# A minibinder against the tryptophan-bearing strand of a DUF1653 protein

A tryptophan, flanked on its strand by an isoleucine and a valine, is the landmark of this site on a bacterial DUF1653 domain-containing protein. The starting design, a 91-residue minibinder, paired its fourth strand with that segment and reached across to a neighbouring tyrosine and histidine. Every structure and outcome here was computed, and none was measured.

Target: MNCKRTIMQGQKYRHFKGKEYLVLYIAKHSETLEDLVVYQALYGERGIWVRPLEMFIEQVELEGRLVNRFEEL

Starting binder: SNALPNIIIIRPRAPREGGRPRLFLLAIVLRDGRVIESRTVPREEIERALRRMLRRLRGRRVQFALYPPDDEEDEEENRRLREIMRRVLRQ

Folding the sequences together gives this model.
Amino acid sequence: MNCKRTIMQGQKYRHFKGKEYLVLYIAKHSETLEDLVVYQALYGERGIWVRPLEMFIEQVELEGRLVNRFEEL
Amino acid sequence: SNALPNIIIIRPRAPREGGRPRLFLLAIVLRDGRVIESRTVPREEIERALRRMLRRLRGRRVQFALYPPDDEEDEEENRRLREIMRRVLRQ
Repeated sequence: MNCKRTIMQGQKYRHFKGKEYLVLYIAKHSETLEDLVVYQALYGERGIWVRPLEMFIEQVELEGRLVNRFEEL
Repeated sequence: SNALPNIIIIRPRAPREGGRPRLFLLAIVLRDGRVIESRTVPREEIERALRRMLRRLRGRRVQFALYPPDDEEDEEENRRLREIMRRVLRQ
């Protein structure tokens, strides 16, 4: 149970499906809403995405084992 | 340019639930990472809310961030959101 990994603005991560992303911002909400990770694909049209921090750092199941959704590069 | 853009976030507030109107979080994230505005609106209010946010950010570099799709419905929704984004970005 690694509930709170540190995610750093400007750091690159590899998604468990193999694609790479750059974290642009950690958006901290001033009114008690969840923290959000804003990140950009380093492939294709370089789309910008957002997920709750909790979902960004969670583990997912891949081929019968737990892996991080995003792994630091 | 190596300058980071200001970001307008558009994402659903909660997992999809049948029978209930879907609500979306819209938020402005400045280049320094601060969130200066957020609001929750139904789908039909997104375009109006985005136009207001873009007016507030007039003259600044802005890009949109979307929620990654989990299924075909989410992909279709993102396509519709992108259409709205294109409309509001036209001067």

Each variant was built on the running best and compared with it. All mutations were in the binder.

## The paired strand and the N-terminal loop

With A65E, the binder was expected to bind far less tightly. Its Ala65 had nestled against the target's Ile48, Trp49 and Val50, whereas the glutamate variant could not be placed with confidence. A longer, charged side chain probably had no room among those hydrophobic residues.

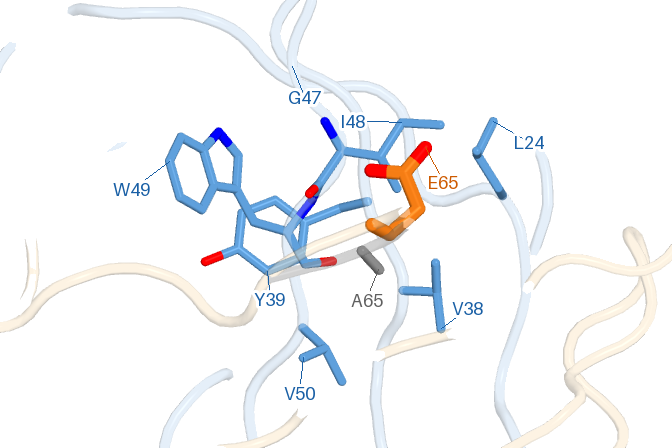
A65E laid onto the earlier pose near Ile48, Trp49 and Val50, with the old side chain gray, the new one orange and the target's residues blue. Only one of the repeated predictions is pictured each time, with dashes for its possible hydrogen bonds; only those that persist from model to model count as bonds in the text.

The L4F/F64K variant's predicted affinity fell sharply. The binder's Leu4 had rested on the target's Tyr25, while Phe64 only grazed target Ile48. No reliable complex emerged. The lysine may have unsettled the binder's own fold, but the two mutations could not be judged separately.

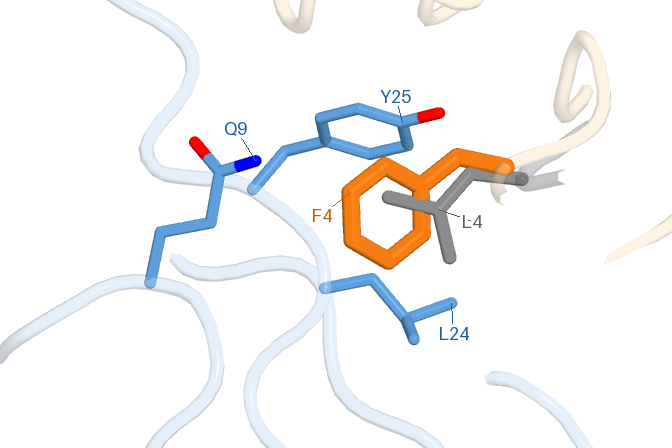
L4F laid onto the earlier pose beside the target's Gln9, Leu24 and Tyr25.

P5N/P68Y was dropped, with much weaker predicted binding. The backbone of binder Pro5 had hydrogen-bonded to target Tyr25, and binder Pro68 had lain against the target's Trp49 and Arg51. The variant found no convincing position. Prolines restrain loops, so either replacement might have loosened a contact surface.

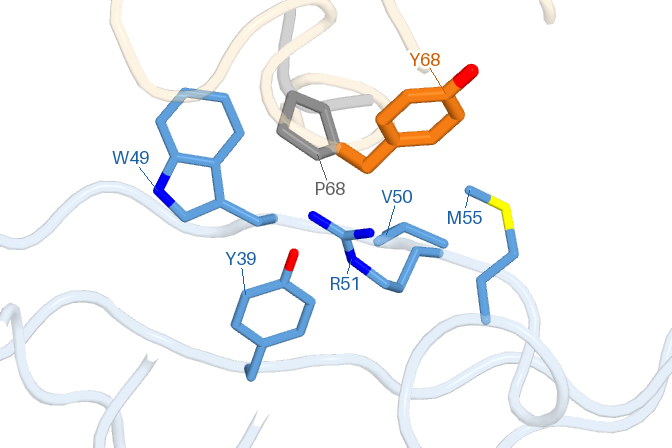
P68Y near the target's Tyr39, Trp49 and Arg51.

Between the running best and V29F/L66I, the predictions favored the running best by far. Binder Val29 had contacted the target's Tyr25 and Ala27. Binder Leu66 had made backbone hydrogen bonds with the target's Ile48 and Val50 while leaning on Trp49. The variant's placement was uncertain, perhaps because of extra bulk at 29 or altered branching at 66.

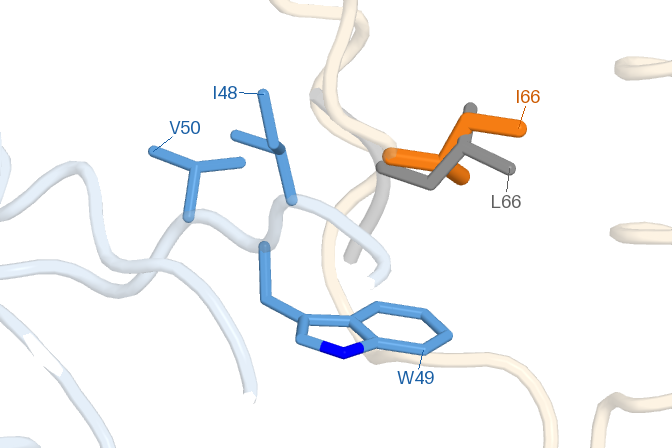
L66I laid onto the earlier pose beside the target's Ile48, Trp49 and Val50.

What N6E/Q63E did was boost predicted binding, and it became the running best. Binder position 6 had no persistent target contact before or after, and Glu63 lay against target Ile48 just as the glutamine had. The contacts did not explain the gain, and neither mutation could be credited alone.

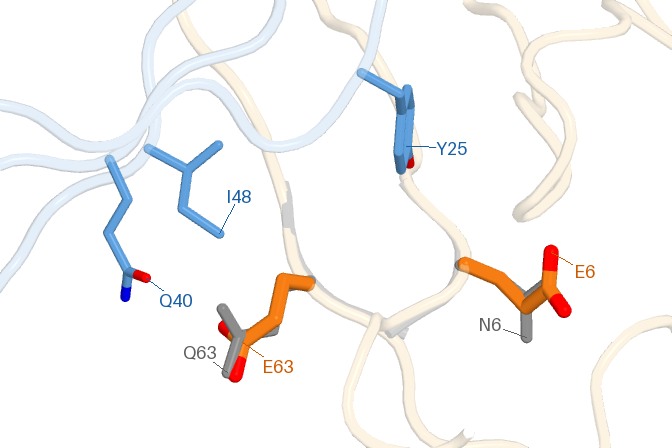
Q63E and N6E with the target's Tyr25, Gln40 and Ile48.

The modelled effect of E63R was a large loss of binding. Where binder Glu63 had touched target Ile48, arginine left no trustworthy pose. Since glutamine and glutamate had both been accommodated, the positive charge or extra length was the likely difficulty.

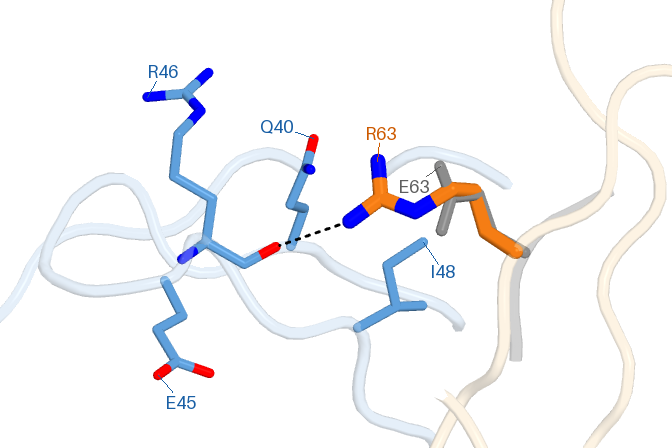
E63R among the target's Gln40, Glu45, Arg46 and Ile48.

## Around the target's Leu36 and Val50

With R11M, the binder was expected to bind far more tightly, and the mutation was carried forward. Binder Arg11 had formed a salt bridge with target Glu34 in the starting design, but in the running best it merely brushed target Leu36. Methionine settled onto both Leu36 and Val50. The binder's Leu25 also gained contact with target Leu33, and its Val35 with target Ala27. A flexible, uncharged side chain apparently suited this greasy patch better than a guanidinium group.

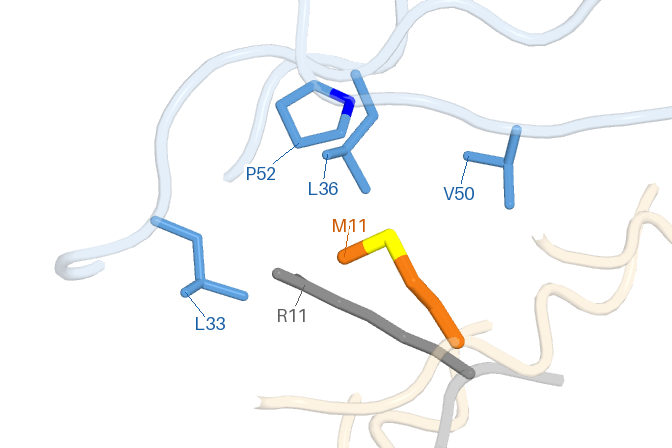
R11M beside the target's Leu33, Leu36, Val50 and Pro52.

Computed affinity decreased steeply for the I9W/P68F variant. Binder Ile9 had sat on target Val50 and binder Pro68 on target Trp49, but with aromatic rings at both positions no dependable complex formed. Either could have crowded the paired strands.

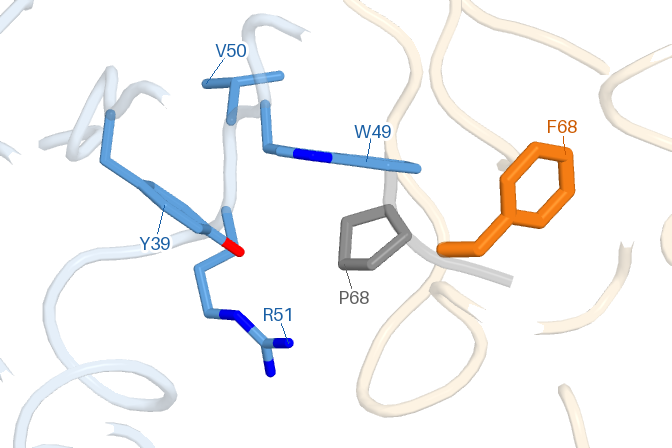
P68F near the target's Tyr39, Trp49, Val50 and Arg51.

I9F was set aside as a weaker predicted binder. The phenylalanine kept the isoleucine's contact with target Val50 and added Leu36. However, binder Met11 lost Val50, and the recently gained contacts of binder Leu25 and Val35 disappeared. The ring seemed to take up space at its neighbours' expense.

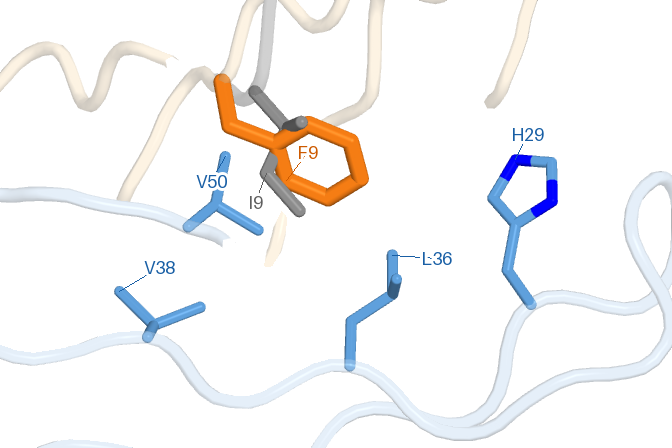
I9F among the target's His29, Leu36, Val38 and Val50.

## The central strand and the Tyr25 face of the target

Of the running best and L25Y/A65W, the running best was much the stronger predicted binder. Binder Leu25 had touched target Leu33, and binder Ala65 the target's Ile48, Trp49 and Val50. The variant could not be docked convincingly. Tryptophan was a great deal to fit into an alanine's space, though this pair alone could not assign blame.

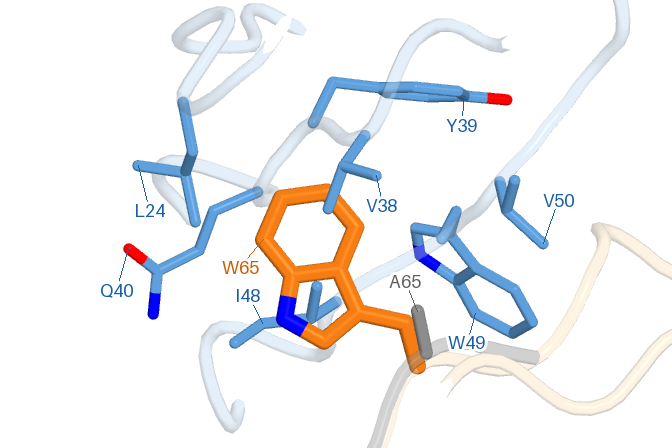
A65W laid onto the earlier pose near the target's Val38, Ile48, Trp49 and Val50.

P5V greatly reduced predicted binding. Valine preserved the proline's backbone hydrogen bond to target Tyr25, and the only contact lost was between binder Ile7 and target Ile48. That hardly accounted for so large a drop. The proline may have held the entry to the first strand in shape, which would also fit the P5N/P68Y result.

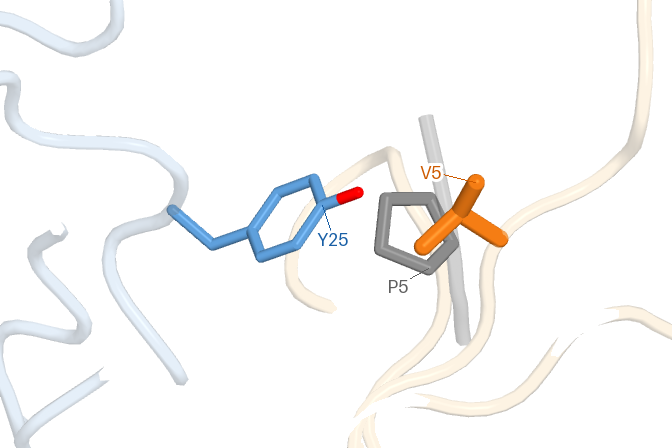
P5V next to the target's Tyr25.

In the model, A65L severely weakened binding. The alanine's fit against the target's Ile48, Trp49 and Val50 gave way to an uncertain pose. Leucine is hydrophobic and uncharged, so size was the simplest explanation common to glutamate, tryptophan and leucine at this position.

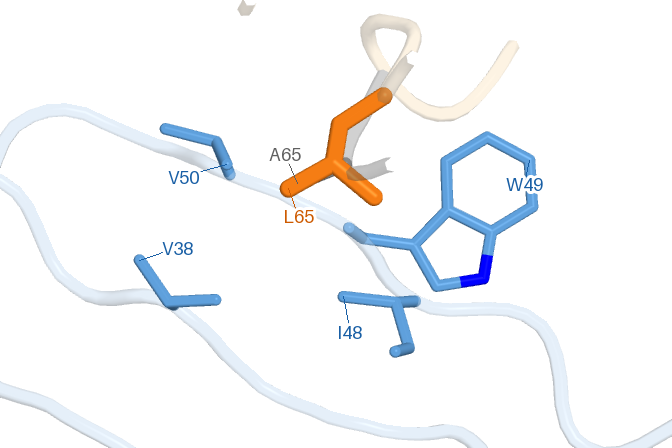
A65L against the target's Val38, Ile48, Trp49 and Val50.

With G33Y, the binder was expected to bind less tightly. Its Gly33 had made a main-chain hydrogen bond with target Lys28. The tyrosine instead lay against the target's Gln9 and Tyr25, and binder Ile7 lost target Ile48. Glycine probably allowed a loop conformation that a large side chain disfavored.

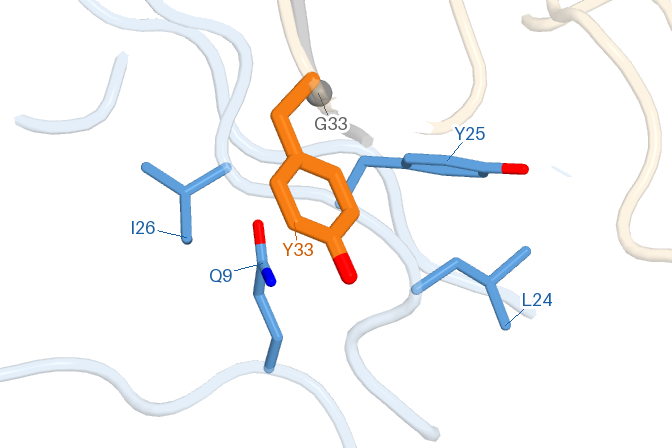
G33Y near the target's Gln9, Leu24, Tyr25 and Ile26.

## The target's Ser30 loop and the flanking contacts

The L25Y variant's predicted affinity increased, making it the running best. Leucine had contacted target Leu33, whereas the binder's new Tyr25 lay against the target's His29 and Glu31 and hydrogen-bonded to Ser30, including its backbone. Around it, binder Arg13 gained a salt bridge to target Glu31, and binder Ser38 and Thr40 gained hydrogen bonds to Ser30 and Glu31 respectively. Binder Val35 lost target Ala27.

A ring tipped with a hydroxyl could both pack and hydrogen-bond, which plausibly suited this polar loop. The result also pointed to A65W as the cause of the earlier L25Y/A65W loss.

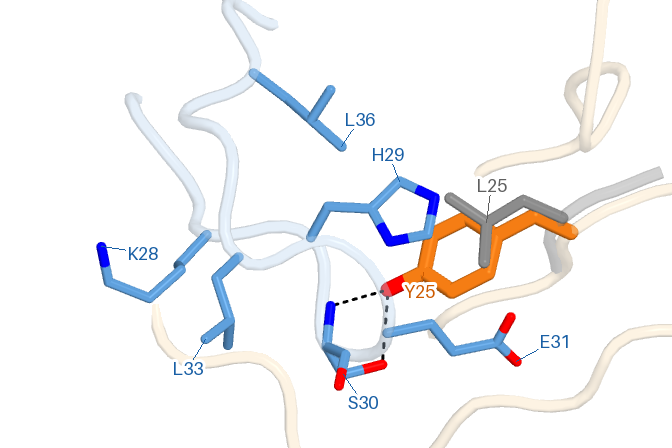
L25Y beside the target's His29, Ser30, Glu31 and Leu33.

R31T/R39S brought no real gain or loss in predicted binding and was not kept. Binder Arg31 had rested on target Tyr25, which threonine only skimmed. Binder position 39 remained marginal to target Glu31, and binder Pro68 lost target Arg51. Neither arginine appeared essential.

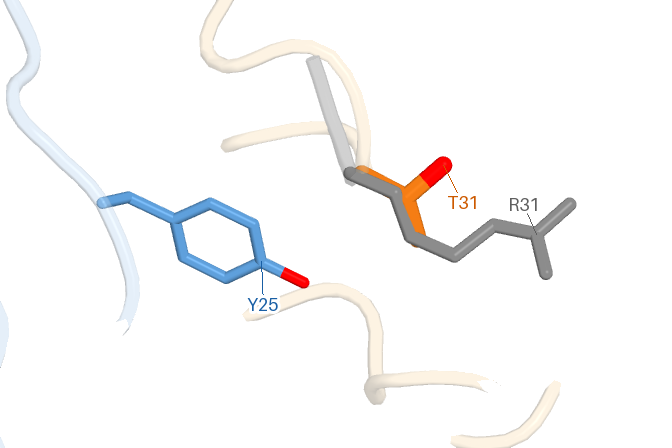
R31T next to the target's Tyr25.

Compared with L30I/L66G, the running best was predicted to bind far better. Binder Ile30 did engage the target's Tyr25 and Ala27, where leucine had only grazed Tyr25. But Gly66 kept just the backbone bond to target Ile48, losing the one to Val50 and the packing on Trp49.

The binder shifted, its Pro5 lost the hydrogen bond to target Tyr25, and its Ile7 and Met11 lost target Val38 and Val50 respectively. Glycine is a poor strand former and was the likelier culprit, although it was not tested alone.

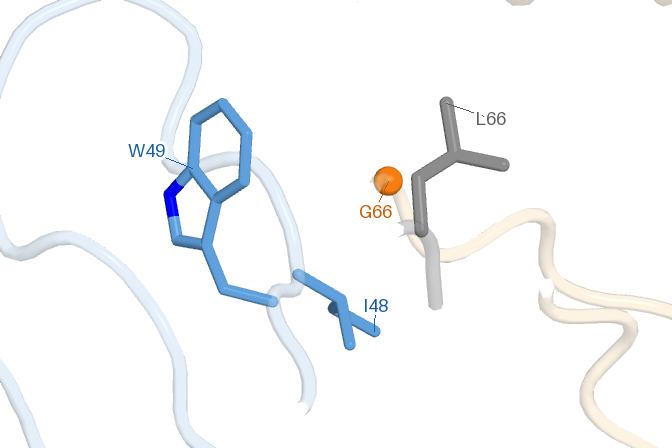
L66G beside the target's Ile48 and Trp49.

What Y25R did was reduce predicted binding. Arginine gave up the tyrosine's packing and its hydrogen bonds to target Ser30, making only glancing contact with the target's His29, Thr32, Glu34 and Leu36. The polar links from binder Arg13, Ser38 and Thr40 vanished too, though binder Val35 gained target His29. Even beside an acidic loop, positive charge did not replace the tyrosine, which seemed to organize the surrounding bonds.

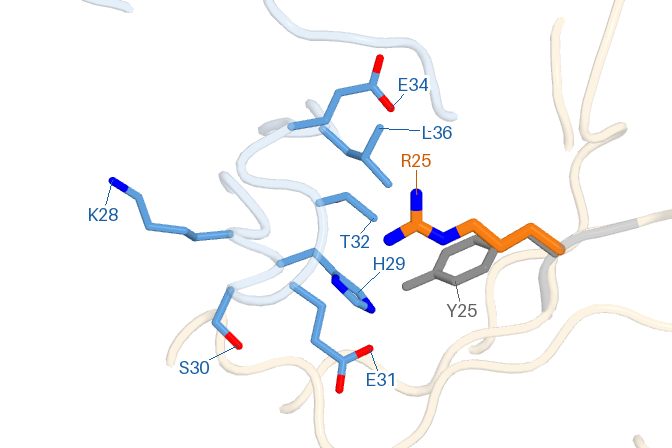
Y25R among the target's His29, Ser30, Glu31, Thr32, Glu34 and Leu36.

## The interface as a whole

The best design carried N6E/R11M/L25Y/Q63E. It was predicted to bind far better than the starting design, and its interface was modelled with confidence.

Final binder: SNALPEIIIIMPRAPREGGRPRLFYLAIVLRDGRVIESRTVPREEIERALRRMLRRLRGRRVEFALYPPDDEEDEEENRRLREIMRRVLRQ

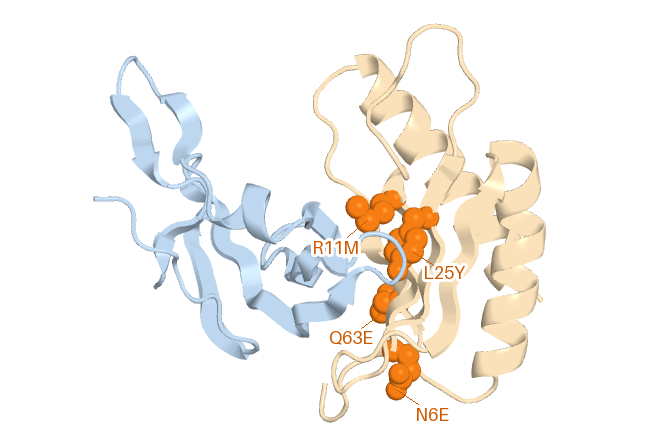
The final complex, with the target pale blue, the binder pale orange and the side chains that differ from the start as orange spheres.

The predictions favored a binder that pairs backbone to backbone with the target's Ile48 and Val50, with a small alanine at binder position 65 and leucine retained at 66. The binder's Leu66, Pro68 and Pro69 covered target Trp49. Alongside, aliphatic Ile7 and Ile9 and flexible Met11 suited the hydrophobic surface formed by the target's Leu36, Val38, Ile48 and Val50.

At the target's His29, Ser30 and Glu31, the predictions favored tyrosine at binder position 25, supported by Arg13, Ser38 and Thr40. Around the target's own Tyr25, they favored keeping the binder's Pro5 and Gly33, while its Leu4 and Val29 supplied packing. Glutamate at 6 and 63 was favored as a pair, for reasons the contacts left unclear.

The changes to avoid, on these predictions, were larger side chains at binder position 65, aromatic rings at 9, and arginine at 11, 25 or 63. Glycine at 66 and aromatics at 68 were also suspect, though they were only tried alongside other mutations.